The starting design is an 81-residue minibinder of five helices that sits against the bacterial HTH-type transcriptional regulator TtuA.

Starting design: MVKLDRKSIIKLGYFIERFMGSSYLEYLAENEDDLEILRRIGRRYRRSGEDAEEFLRSLSEEELRVLRKTNERLYKSYAIY

Target: MNFRHLRYFVAASEHGSFRKAGVALGVQESTISRRIRDMEDGLGSALFHRHSGGVCLTVAGQRLLSKAQKVLRYINEGAEIVDAVGRGAEGQLRVGIFSSLASGFLQDLLRTFAAEHPGVHVEVADGNPAEHVAAIRQFRLDIAFLTGTLEWPRCETTYLWSERVFVVLPEAHALARKEEVKWHDLAHETFIVSDVPPGQEVHDYLVQRVADLGHHPKIQAQFVGRDNLLTLVAIGSGLTVTSEATTAAHVPGICYRPIIGEVLPFNGVWSPKNDNPALRRFVSMAKTMARRQGVDL

Computed backbone of the complex, before any changes:
Amino acid sequence: MNFRHLRYFVAASEHGSFRKAGVALGVQESTISRRIRDMEDGLGSALFHRHSGGVCLTVAGQRLLSKAQKVLRYINEGAEIVDAVGRGAEGQLRVGIFSSLASGFLQDLLRTFAAEHPGVHVEVADGNPAEHVAAIRQFRLDIAFLTGTLEWPRCETTYLWSERVFVVLPEAHALARKEEVKWHDLAHETFIVSDVPPGQEVHDYLVQRVADLGHHPKIQAQFVGRDNLLTLVAIGSGLTVTSEATTAAHVPGICYRPIIGEVLPFNGVWSPKNDNPALRRFVSMAKTMARRQGVDL
Amino acid sequence: MVKLDRKSIIKLGYFIERFMGSSYLEYLAENEDDLEILRRIGRRYRRSGEDAEEFLRSLSEEELRVLRKTNERLYKSYAIY
């Protein structure tokens, strides 16, 4: 039994499915299944009941889960100490994001934290909500900032700030003459979205909002990151939508217009079992900033 | 057969095609009974070979209610109001 077995075991128990655990870990289902079988053979006991809808823990599996989670936490804590020593840092904080850092609450939080805790090495990673939550549960991320009001099992979730939603337009577009736009104005426009996070989530959002008007949106995927997507808007390849933090980014040939009534709440999400002192300080700072902006915590 | 307005046909058809194999269903479903209903709908959709919007016409009132409730919980995961 090794560290990779424990990672696969915890992921399979959390997702109830070897296939879904494979997606979360970036490995094939057959690899998960084989590693779990090796683990069960080595331990002399089944850890999962297999059924047509997936897997669930045996009694032995349930008893192992709490120990496996502790082992993963201790290994990550040890790796953080070594990383910090190797760089001369006094600690490490790994942050998952699902939004722009060009302005706003999250940029201010990161800037303030860096100023008050210069000895802490901060790493930031893009990703989608499922990837970030999996990483938090395995202690590969300390905290993620996700949209919405959905609470994630075995995580703490705390509302911190909201951002308005903007359409991104070529400067010459007729709608650029308006100070703000309505969804009705956008119903027949062609939209472009990225193939990397949060592009799929923007696609989902566009379908919901344009469907409220009784229309199928015209949406084309573009296989580029956010920066190049905004340039494609300038070129006339289509419109896109973004949240307020992005609007500080100045791309020649585009403008941003708020969509009336559209607001995205953002939450901090972390594991209550994470003992990283840098995380505790970061969360405390985030809550203080949110309270100063009127959030009732 | 339950009549669906155009908005619902578009939204729920997209939801079926996008989410029936997604790990998000475990978070979006209100409870285990709903999750089992959603998984059964997904299996039937894949087996049918129909487009998602035509497939919706085959669903019972209970199945449509669960599907609609779960799509509304997706909105809560994006939290737009």
């Amino acid at each position: 039994m090794n560290f990779r077995h424990l990672r696969y075991f915890v992921a399979a128990s959390e997702h109830g499915s070897f296939r879904k655990a494979g997606v979360a870990l970036g490995v094939q289902e057959s690899t998960i299944s084989r590693r779990i079988r090796d683990m069960e053979d080595g331990l002399g006991s089944a850890l999962f009941h297999r059924h047509s809808g997936g897997v669930c823990l045996t009694v032995a599996g349930q008893r192992l889960l709490s120990k496996a989670q502790k082992v993963l936490r201790y290994i990550n804590e040890g790796a953080e100490i070594v990383d910090a020593v190797g760089r001369g840092a006094e600690g490490q904080l790994r942050v998952g994001i699902f939004s722009s850092l060009a302005s706003g609450f999250l940029q201010d939080l990161l800037r303030t934290f860096a100023a008050e805790h210069p000895g802490v090495h901060v790493e930031v990673a893009d990703g989608n909500p499922a990837e970030h939550v999996a990483a938090i549960r395995q202690f590969r991320l300390d905290i993620a900032f996700l949209t919405g009001t959905l609470e994630w099992p075995r995580c703490e979730t705390t509302y911190l700030w909201s951002e308005r939603v903007f359409v991104v337009l070529p400067e010459a577009h007729a709608l650029a003459r308006k100070e703000e736009v309505k969804w009705h104005d956008l119903a027949h426009e062609t939209f472009i979205v990225s193939d990397v996070p949060p592009g799929q989530e923007v696609h989902d959002y566009l379908v919901q909002r344009v469907a409220d008007l009784g229309h199928h949106p015209k949406i084309q995927a573009q296989f580029v990151g956010r920066d190049n997507l905004l340039t494609l808007v300038a070129i006339g390849s289509g419109l896109t939508v973004t949240s307020e933090a992005t609007t500080a980014a100045h791309v020649p040939g585009i403008c941003y217009r708020p969509i009336i009534g559209e607001v995205l709440p953002f939450n901090g999400v972390w594991s209550p079992k994470n003992d990283n002192p840098a995380l505790r300080r970061f969360v405390s700072m985030a809550k203080t900033m949110a309270r100063r902006q009127g959030v009732d915590l | 057969m339950v009549k669906l307005d155009r908005k619902s046909i578009i939204k729920l058809g997209y939801f079926i095609e996008r989410f029936m194999g997604s790990s998000y269903l475990e978070y979006l479903a209100e409870n285990e009974d709903d999750l089992e209903i959603l998984r059964r709908i997904g299996r039937r959709y894949r087996r049918s070979g129909e487009d998602a919007e035509e497939f919706l016409r085959s669903l019972s009132e209970e199945e449509l209610r669960v599907l609609r409730k779960t799509n509304e919980r997706l909105y809560k995961s994006y939290a737009i109001y």

All structures and outcomes described here are computed predictions, not experimental measurements. Residues numbered above 81 belong to the target, and lower numbers are the binder's unless stated otherwise.

Binder helix 1 lies along the target helix spanning Gln200 to Asp212 and the loop after it. Ile10 rests on Ala211 and Gly214 to His216, Tyr14 hydrogen-bonds to Gln200, His203 and Asp204, and Lys11 and Arg18 pair with Asp212 and Asp204, respectively. Helix 2 meets Trp152, while helix 5 and the tail span the same target helix and the loop around Thr149.

## Mutant 1

Lys11→Arg/Tyr75→Asp is predicted to bind about as well as the starting design, which remains the reference. Arg11 preserves the Asp212 salt bridge but comes near the positive Arg209. In helix 5, Asp75 trades the tyrosine's hydrogen bonds to Gln208 and Arg209 for a salt bridge with Arg209. The gains and losses may cancel.

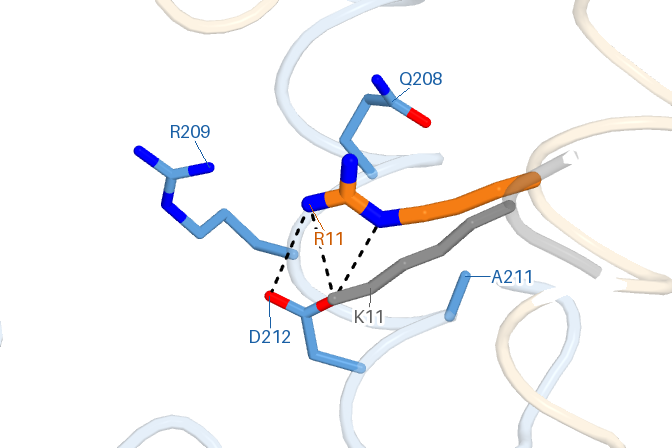
Lys11→Arg, with the old side chain gray, the new one orange, and target Gln208, Arg209, Ala211 and Asp212 blue. Dashes in these pictures mark polar contacts in a single prediction; some don't hold up in repeat predictions, and the text doesn't count them.

## Mutant 2

Tyr27→Phe/Tyr75→Arg/Tyr78→Phe is predicted to bind better and becomes the reference. In helix 2, Phe27 gives up a hydrogen bond to Arg137 but adds nonpolar Ala130 and Val133 to its Trp152 contact. Arg75 still bonds to Gln208 and gains a salt bridge with Asp212, despite nearby Arg209. Phe78 moves from Glu201 and Asp204 onto Tyr205. Hydrophobic packing and charge pairing could both contribute.

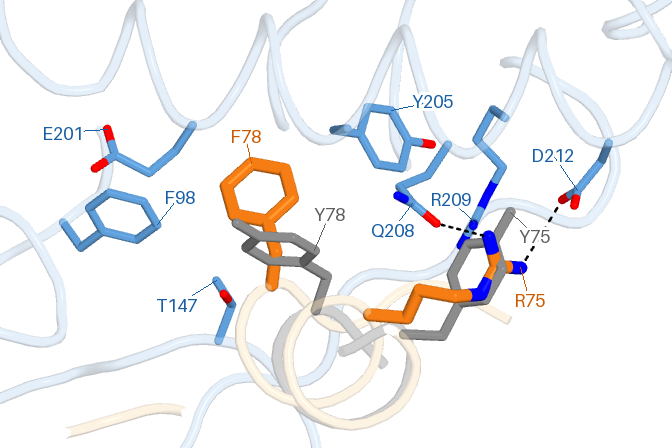
Tyr78→Phe and Tyr75→Arg near target Thr147, Tyr205, Gln208 and Asp212.

## Mutant 3

Asn71→Ala/Arg75→Phe, both in helix 5, is computed to be unfavorable. Alanine cannot make the asparagine's hydrogen bond to Gln208, and Phe75 stays against Gln208 but forfeits the Asp212 salt bridge. The binder also shifts, suggesting that these polar links help position it.

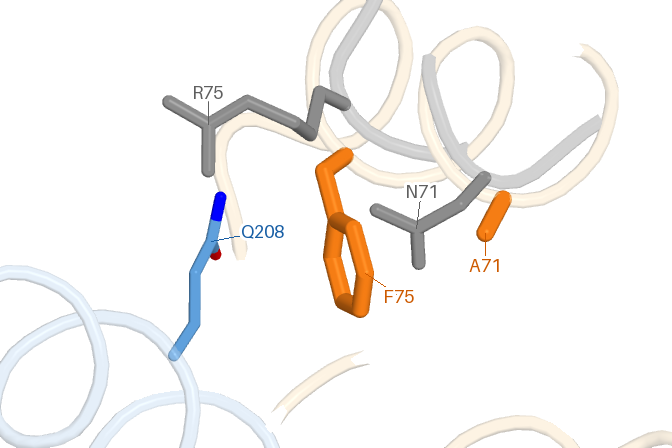
Arg75→Phe and Asn71→Ala at target Gln208, with the old binder superposed on the new pose.

## Mutant 4

With Phe19→His/Ile80→Met, predicted binding is essentially unchanged. His19 in helix 1 hydrogen-bonds to Asp204, which the phenylalanine only grazes, but Tyr14 loses its hydrogen bonds. In the tail, Met80 exchanges Tyr205 and Leu264 for Val263 and Pro265. Contacts seem merely redistributed, and the reference stays.

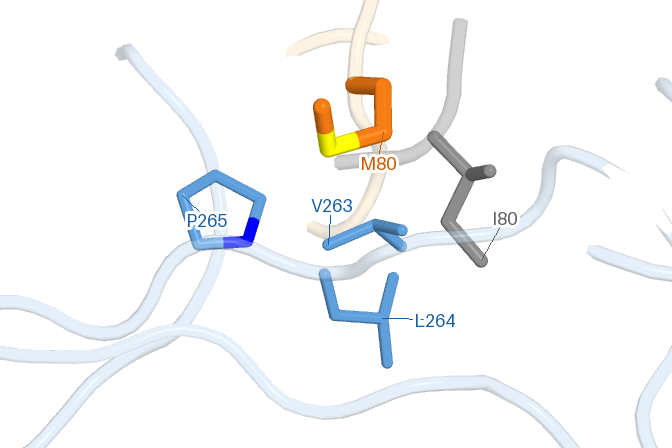
Ile80→Met beside target Val263, Leu264 and Pro265, with the old binder overlaid on the new pose.

## Mutant 5

Ile10→Asn/Asn71→Tyr is predicted to bind far worse. The isoleucine's packing across Ala211 and the adjoining loop gives way to a hydrogen bond with the Gly214 backbone, and Tyr71 loses the bond to Gln208. The pose shifts and Arg6 leaves Gly214. Either substitution could be responsible.

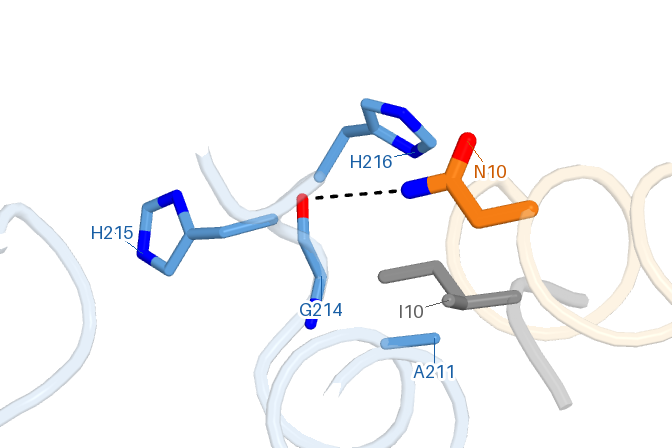
Ile10→Asn against target Ala211, Gly214, His215 and His216.

## Mutant 6

Ile10→Asn/Arg75→Asn is computed to be strongly unfavorable. Here Asn10 retains some packing and hydrogen-bonds to Gly214, His215 and His216, while Asn75 bonds to Gln208 and Arg209 but lacks the Asp212 salt bridge. Polar contacts may be a poor replacement for the isoleucine's hydrophobic surface, though its effect is not isolated.

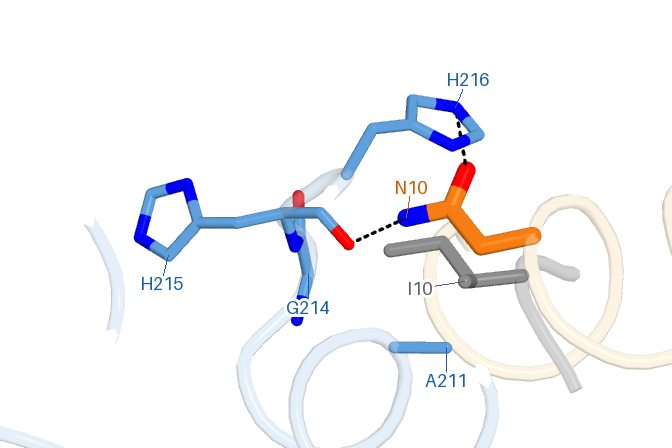
Ile10→Asn beside target Ala211 and Gly214 to His216.

## Mutant 7

The helix 5 pair Asn71→Ala/Ser77→Asn is predicted to bind much worse. Ala71 drops the Gln208 hydrogen bond, and Asn77 only brushes the loop where serine rests on Leu150. Phe27 also slips off Ala130 and Val133, so the cost may be spread across the interface.

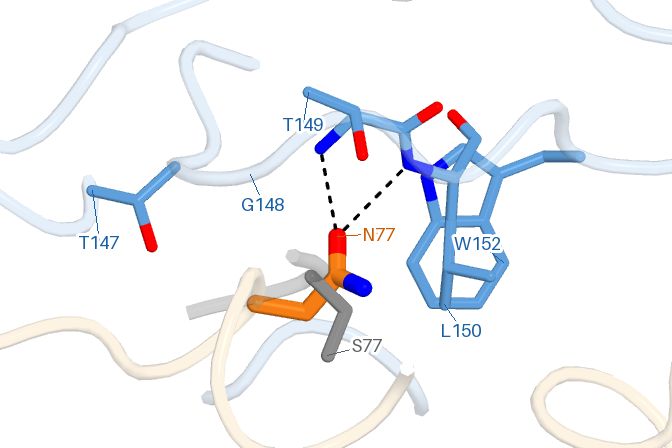
Ser77→Asn near target Gly148, Thr149, Leu150 and Trp152.

## Mutant 8

For Lys7→Leu/Tyr81→Trp, predicted binding is far worse. Leu7 in helix 1 still touches Asp212 but loses the hydrogen bond to its backbone and the Ala211 contact. The terminal tyrosine hardly meets the target, whereas Trp81 nestles among Phe98, Pro198, Val202, Val241 and Leu264. Meanwhile Lys76 leaves Leu150 and Ile80 leaves Leu264. The new packing apparently fails to repay these losses.

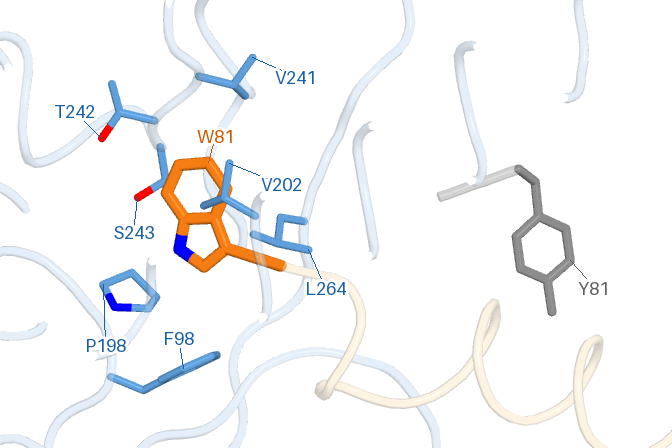
Tyr81→Trp among target Phe98, Pro198, Val202, Val241 and Leu264, with the old binder superposed on the new pose.

## Mutant 9

Ile10→Gly/Asn71→Glu is computed to be highly unfavorable. Without a side chain, position 10 keeps only a glancing contact with Ala211, and Glu71 fails to hydrogen-bond to Gln208. Glycine may also loosen helix 1, where Arg6 loses its bond to Gly214 and Tyr14 its bond to Gln200.

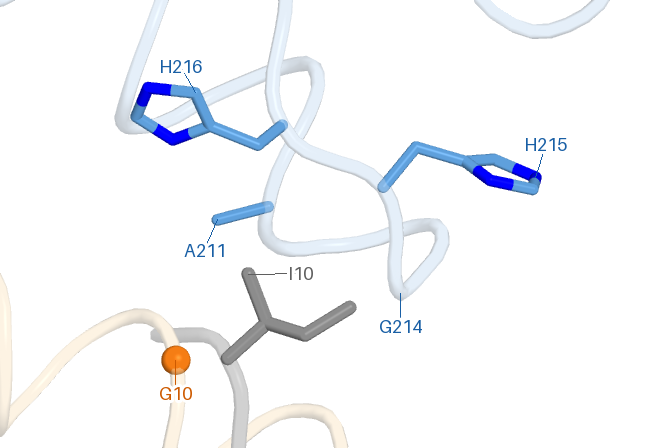
Ile10→Gly opposite target Ala211, Gly214, His215 and His216.

## Mutant 10

Ser77→Arg/Ile80→Leu is computed to be favorable and is carried forward as the reference. Arg77 keeps the serine's Leu150 contact, hydrogen-bonds to that residue's backbone and reaches Trp152, while its own backbone bonds to Thr147. Leu80 moves from Tyr205 and Leu264 to Arg209. A fuller grip on the target loop is a plausible cause, although the leucine may contribute.

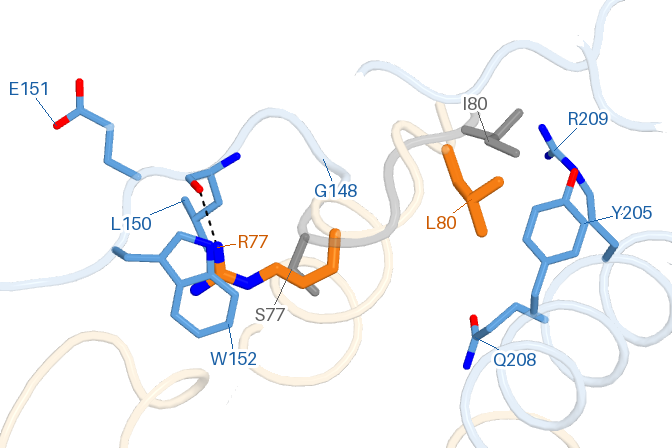
Ile80→Leu and Ser77→Arg near target Leu150, Trp152, Tyr205 and Arg209, with the old binder overlaid on the new pose.

## Mutant 11

Arg6→Leu/Glu26→Lys is computed to be neutral and is not kept. Leu6 in helix 1 still lies on Gly214, without the arginine's hydrogen bond. In helix 2, the charge reversal swaps a salt bridge with target Lys20 for one with target Glu14, perhaps an even trade.

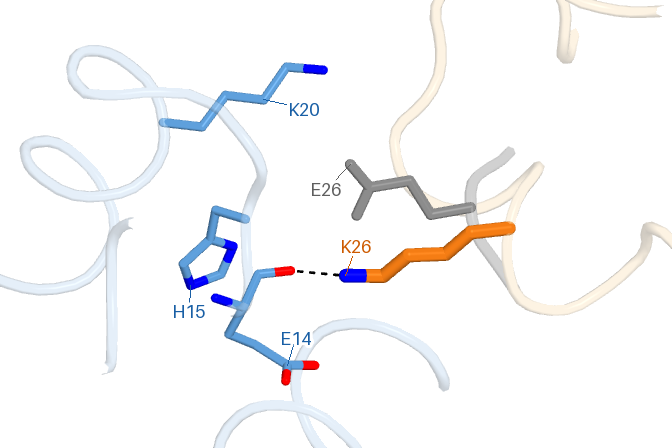
Glu26→Lys with target residues Glu14, His15 and Lys20.

## Mutant 12

Lys7→Tyr/Phe78→Ile is predicted to bind worse. Tyr7 spreads over Asp212, Leu213 and Gly214 but lacks the lysine's hydrogen bond to the Asp212 backbone. Ile78 keeps Tyr205 and exchanges Asp204 for Gln208. The cost could come from the lost bond or from replacing a flat ring with a branched side chain.

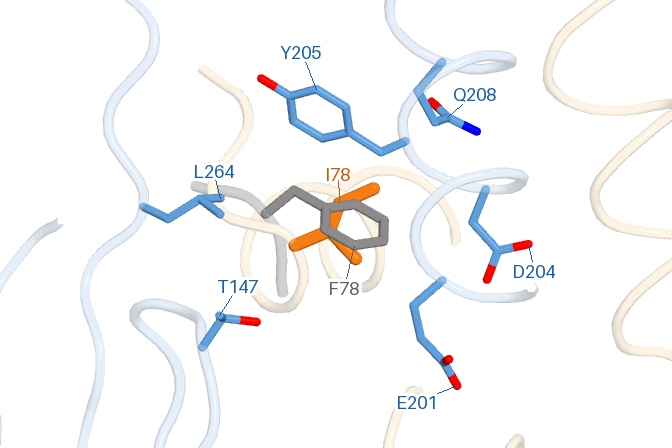
Phe78→Ile near target Asp204, Tyr205 and Gln208.

## Mutant 13

With Tyr24→Glu/Ala79→Gly, the design is predicted to bind better and takes over as the reference. The contacts do not explain why. Glu24 in helix 2 abandons the tyrosine's packing on Ala130 and Trp152 and sits near the like-charged Glu201. In the tail, where alanine has no stable contact, Gly79 only skims Gly148 and Pro265.

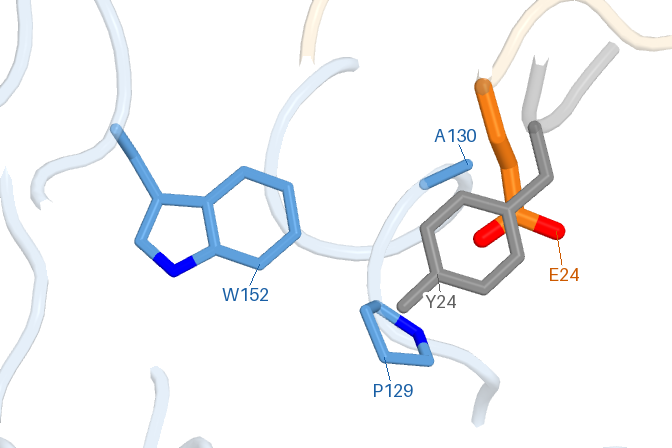
Tyr24→Glu with target Pro129, Ala130 and Trp152.

## Mutant 14

Ser22→Thr/Leu59→Val makes no appreciable difference to predicted binding, so the reference stands. Both positions lie in binder loops with no lasting target contact before or after, which probably explains the tolerance.

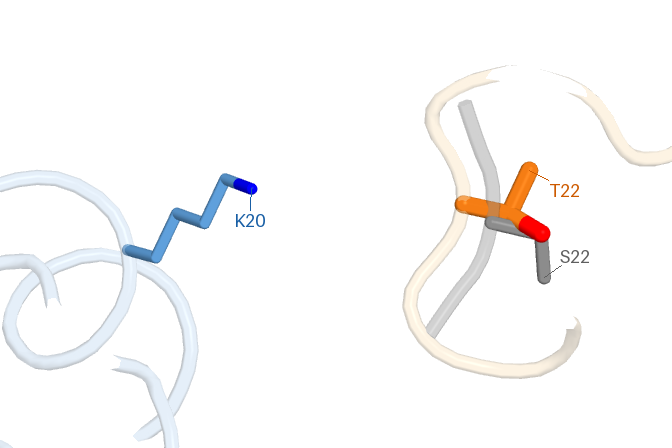
Ser22→Thr shown with target Lys20.

## Mutant 15

Ser23→Gly/Arg39→Glu is predicted to bind much like the reference and is set aside. In helix 2, position 23 goes from grazing target Lys20 to grazing target Val23. In helix 3, where arginine has no stable contact, Glu39 just reaches the target's Arg19 and Lys20. The charges are complementary, but the contact is presumably too faint to matter.

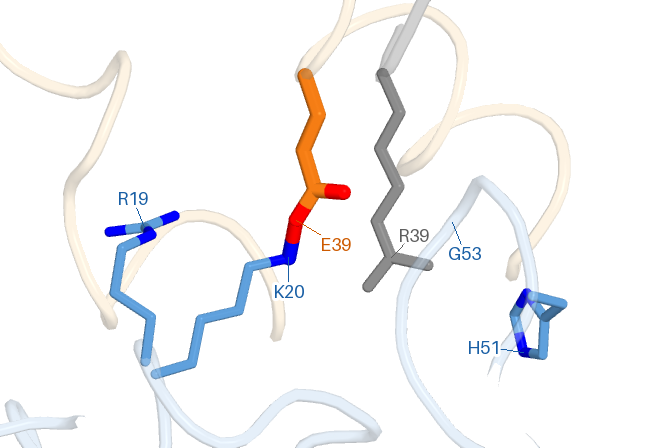
Arg39→Glu near target residues Arg19 and Lys20.

## Mutant 16

Arg6→Ala/Lys11→Glu/Phe19→Ile, all in helix 1, is computed to be very unfavorable. Ala6 lets go of Gly214, Glu11 turns the Asp212 salt bridge into a meeting of like charges, and Ile19 loses a marginal touch on Asp204. Asn71 and Arg75 also lose their bonds to Gln208. Since positions 6 and 19 tolerate other substitutions, repulsion at 11 is the leading suspect, though unproven.

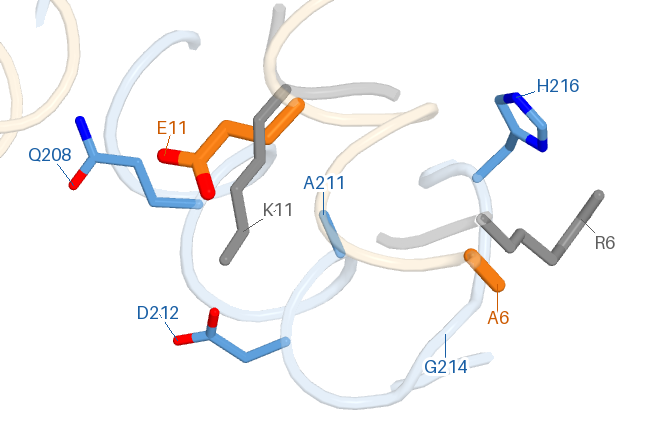
Lys11→Glu and Arg6→Ala near target Gln208, Asp212 and Gly214.

## Mutant 17

Tyr14→Phe/Phe78→Lys is predicted to bind worse. Phe14 in helix 1 still rests on Asp204 and Val207 but, lacking the hydroxyl, loses the hydrogen bonds to Gln200, His203 and Asp204. Lys78 gains salt bridges with Glu201 and Asp204 while leaving Tyr205. Those ion pairs seem insufficient to offset the lost bonds and ring packing.

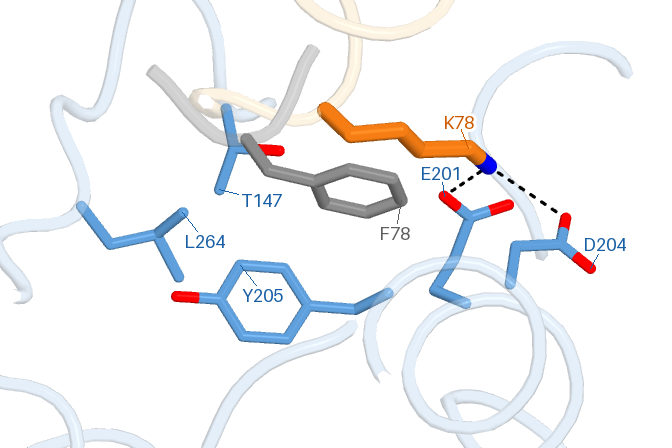
Phe78→Lys beside target Glu201, Asp204 and Tyr205.

## The resulting design

The best design is mutant 13, predicted to bind far better than the start. It carries Tyr24→Glu/Tyr27→Phe/Tyr75→Arg/Ser77→Arg/Tyr78→Phe/Ala79→Gly/Ile80→Leu, and its interface is modelled with confidence.

Final design: MVKLDRKSIIKLGYFIERFMGSSELEFLAENEDDLEILRRIGRRYRRSGEDAEEFLRSLSEEELRVLRKTNERLRKRFGLY

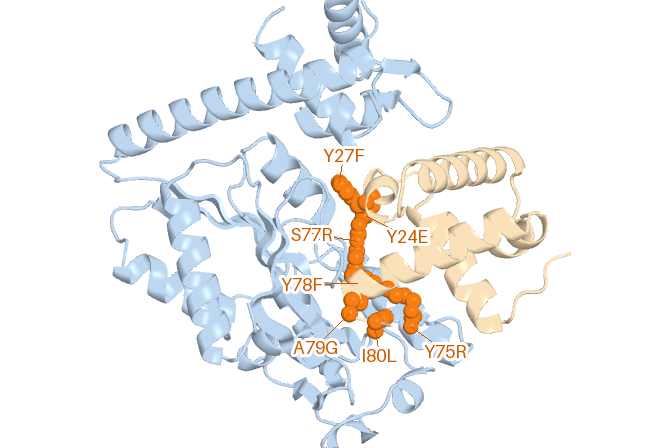
The final complex, with the target pale blue, the binder pale orange and side chains that differ from the start as orange spheres.

## What TtuA wants from a binder

Every mutant combines substitutions, so preferences at single positions are inferences. On helix 1, the predictions favor hydrophobic Ile10 against Ala211 and the following loop, Tyr14 with its hydroxyl intact, and basic residues at 7, 11 and 18 facing Asp212 and Asp204. On helix 2, they favor Phe27 on the nonpolar patch of Ala130, Val133 and Trp152.

On helix 5, they favor Asn71 bonded to Gln208, Arg75 reaching Asp212, Arg77 along the Thr147 to Trp152 loop, and Phe78 against Tyr205, followed by an aliphatic residue at 80. Glu24 and Gly79 are favored together, for no evident structural reason.

Predicted binding suffers in mutants that make position 10 polar or tiny, replace Asn71, Lys7 or Phe78, remove the Tyr14 hydroxyl, or put an acid opposite Asp212. Extra contacts, such as those of a bulky terminal tryptophan, are no guarantee of a gain: the predictions favor additions that leave the helix 1 anchors in place.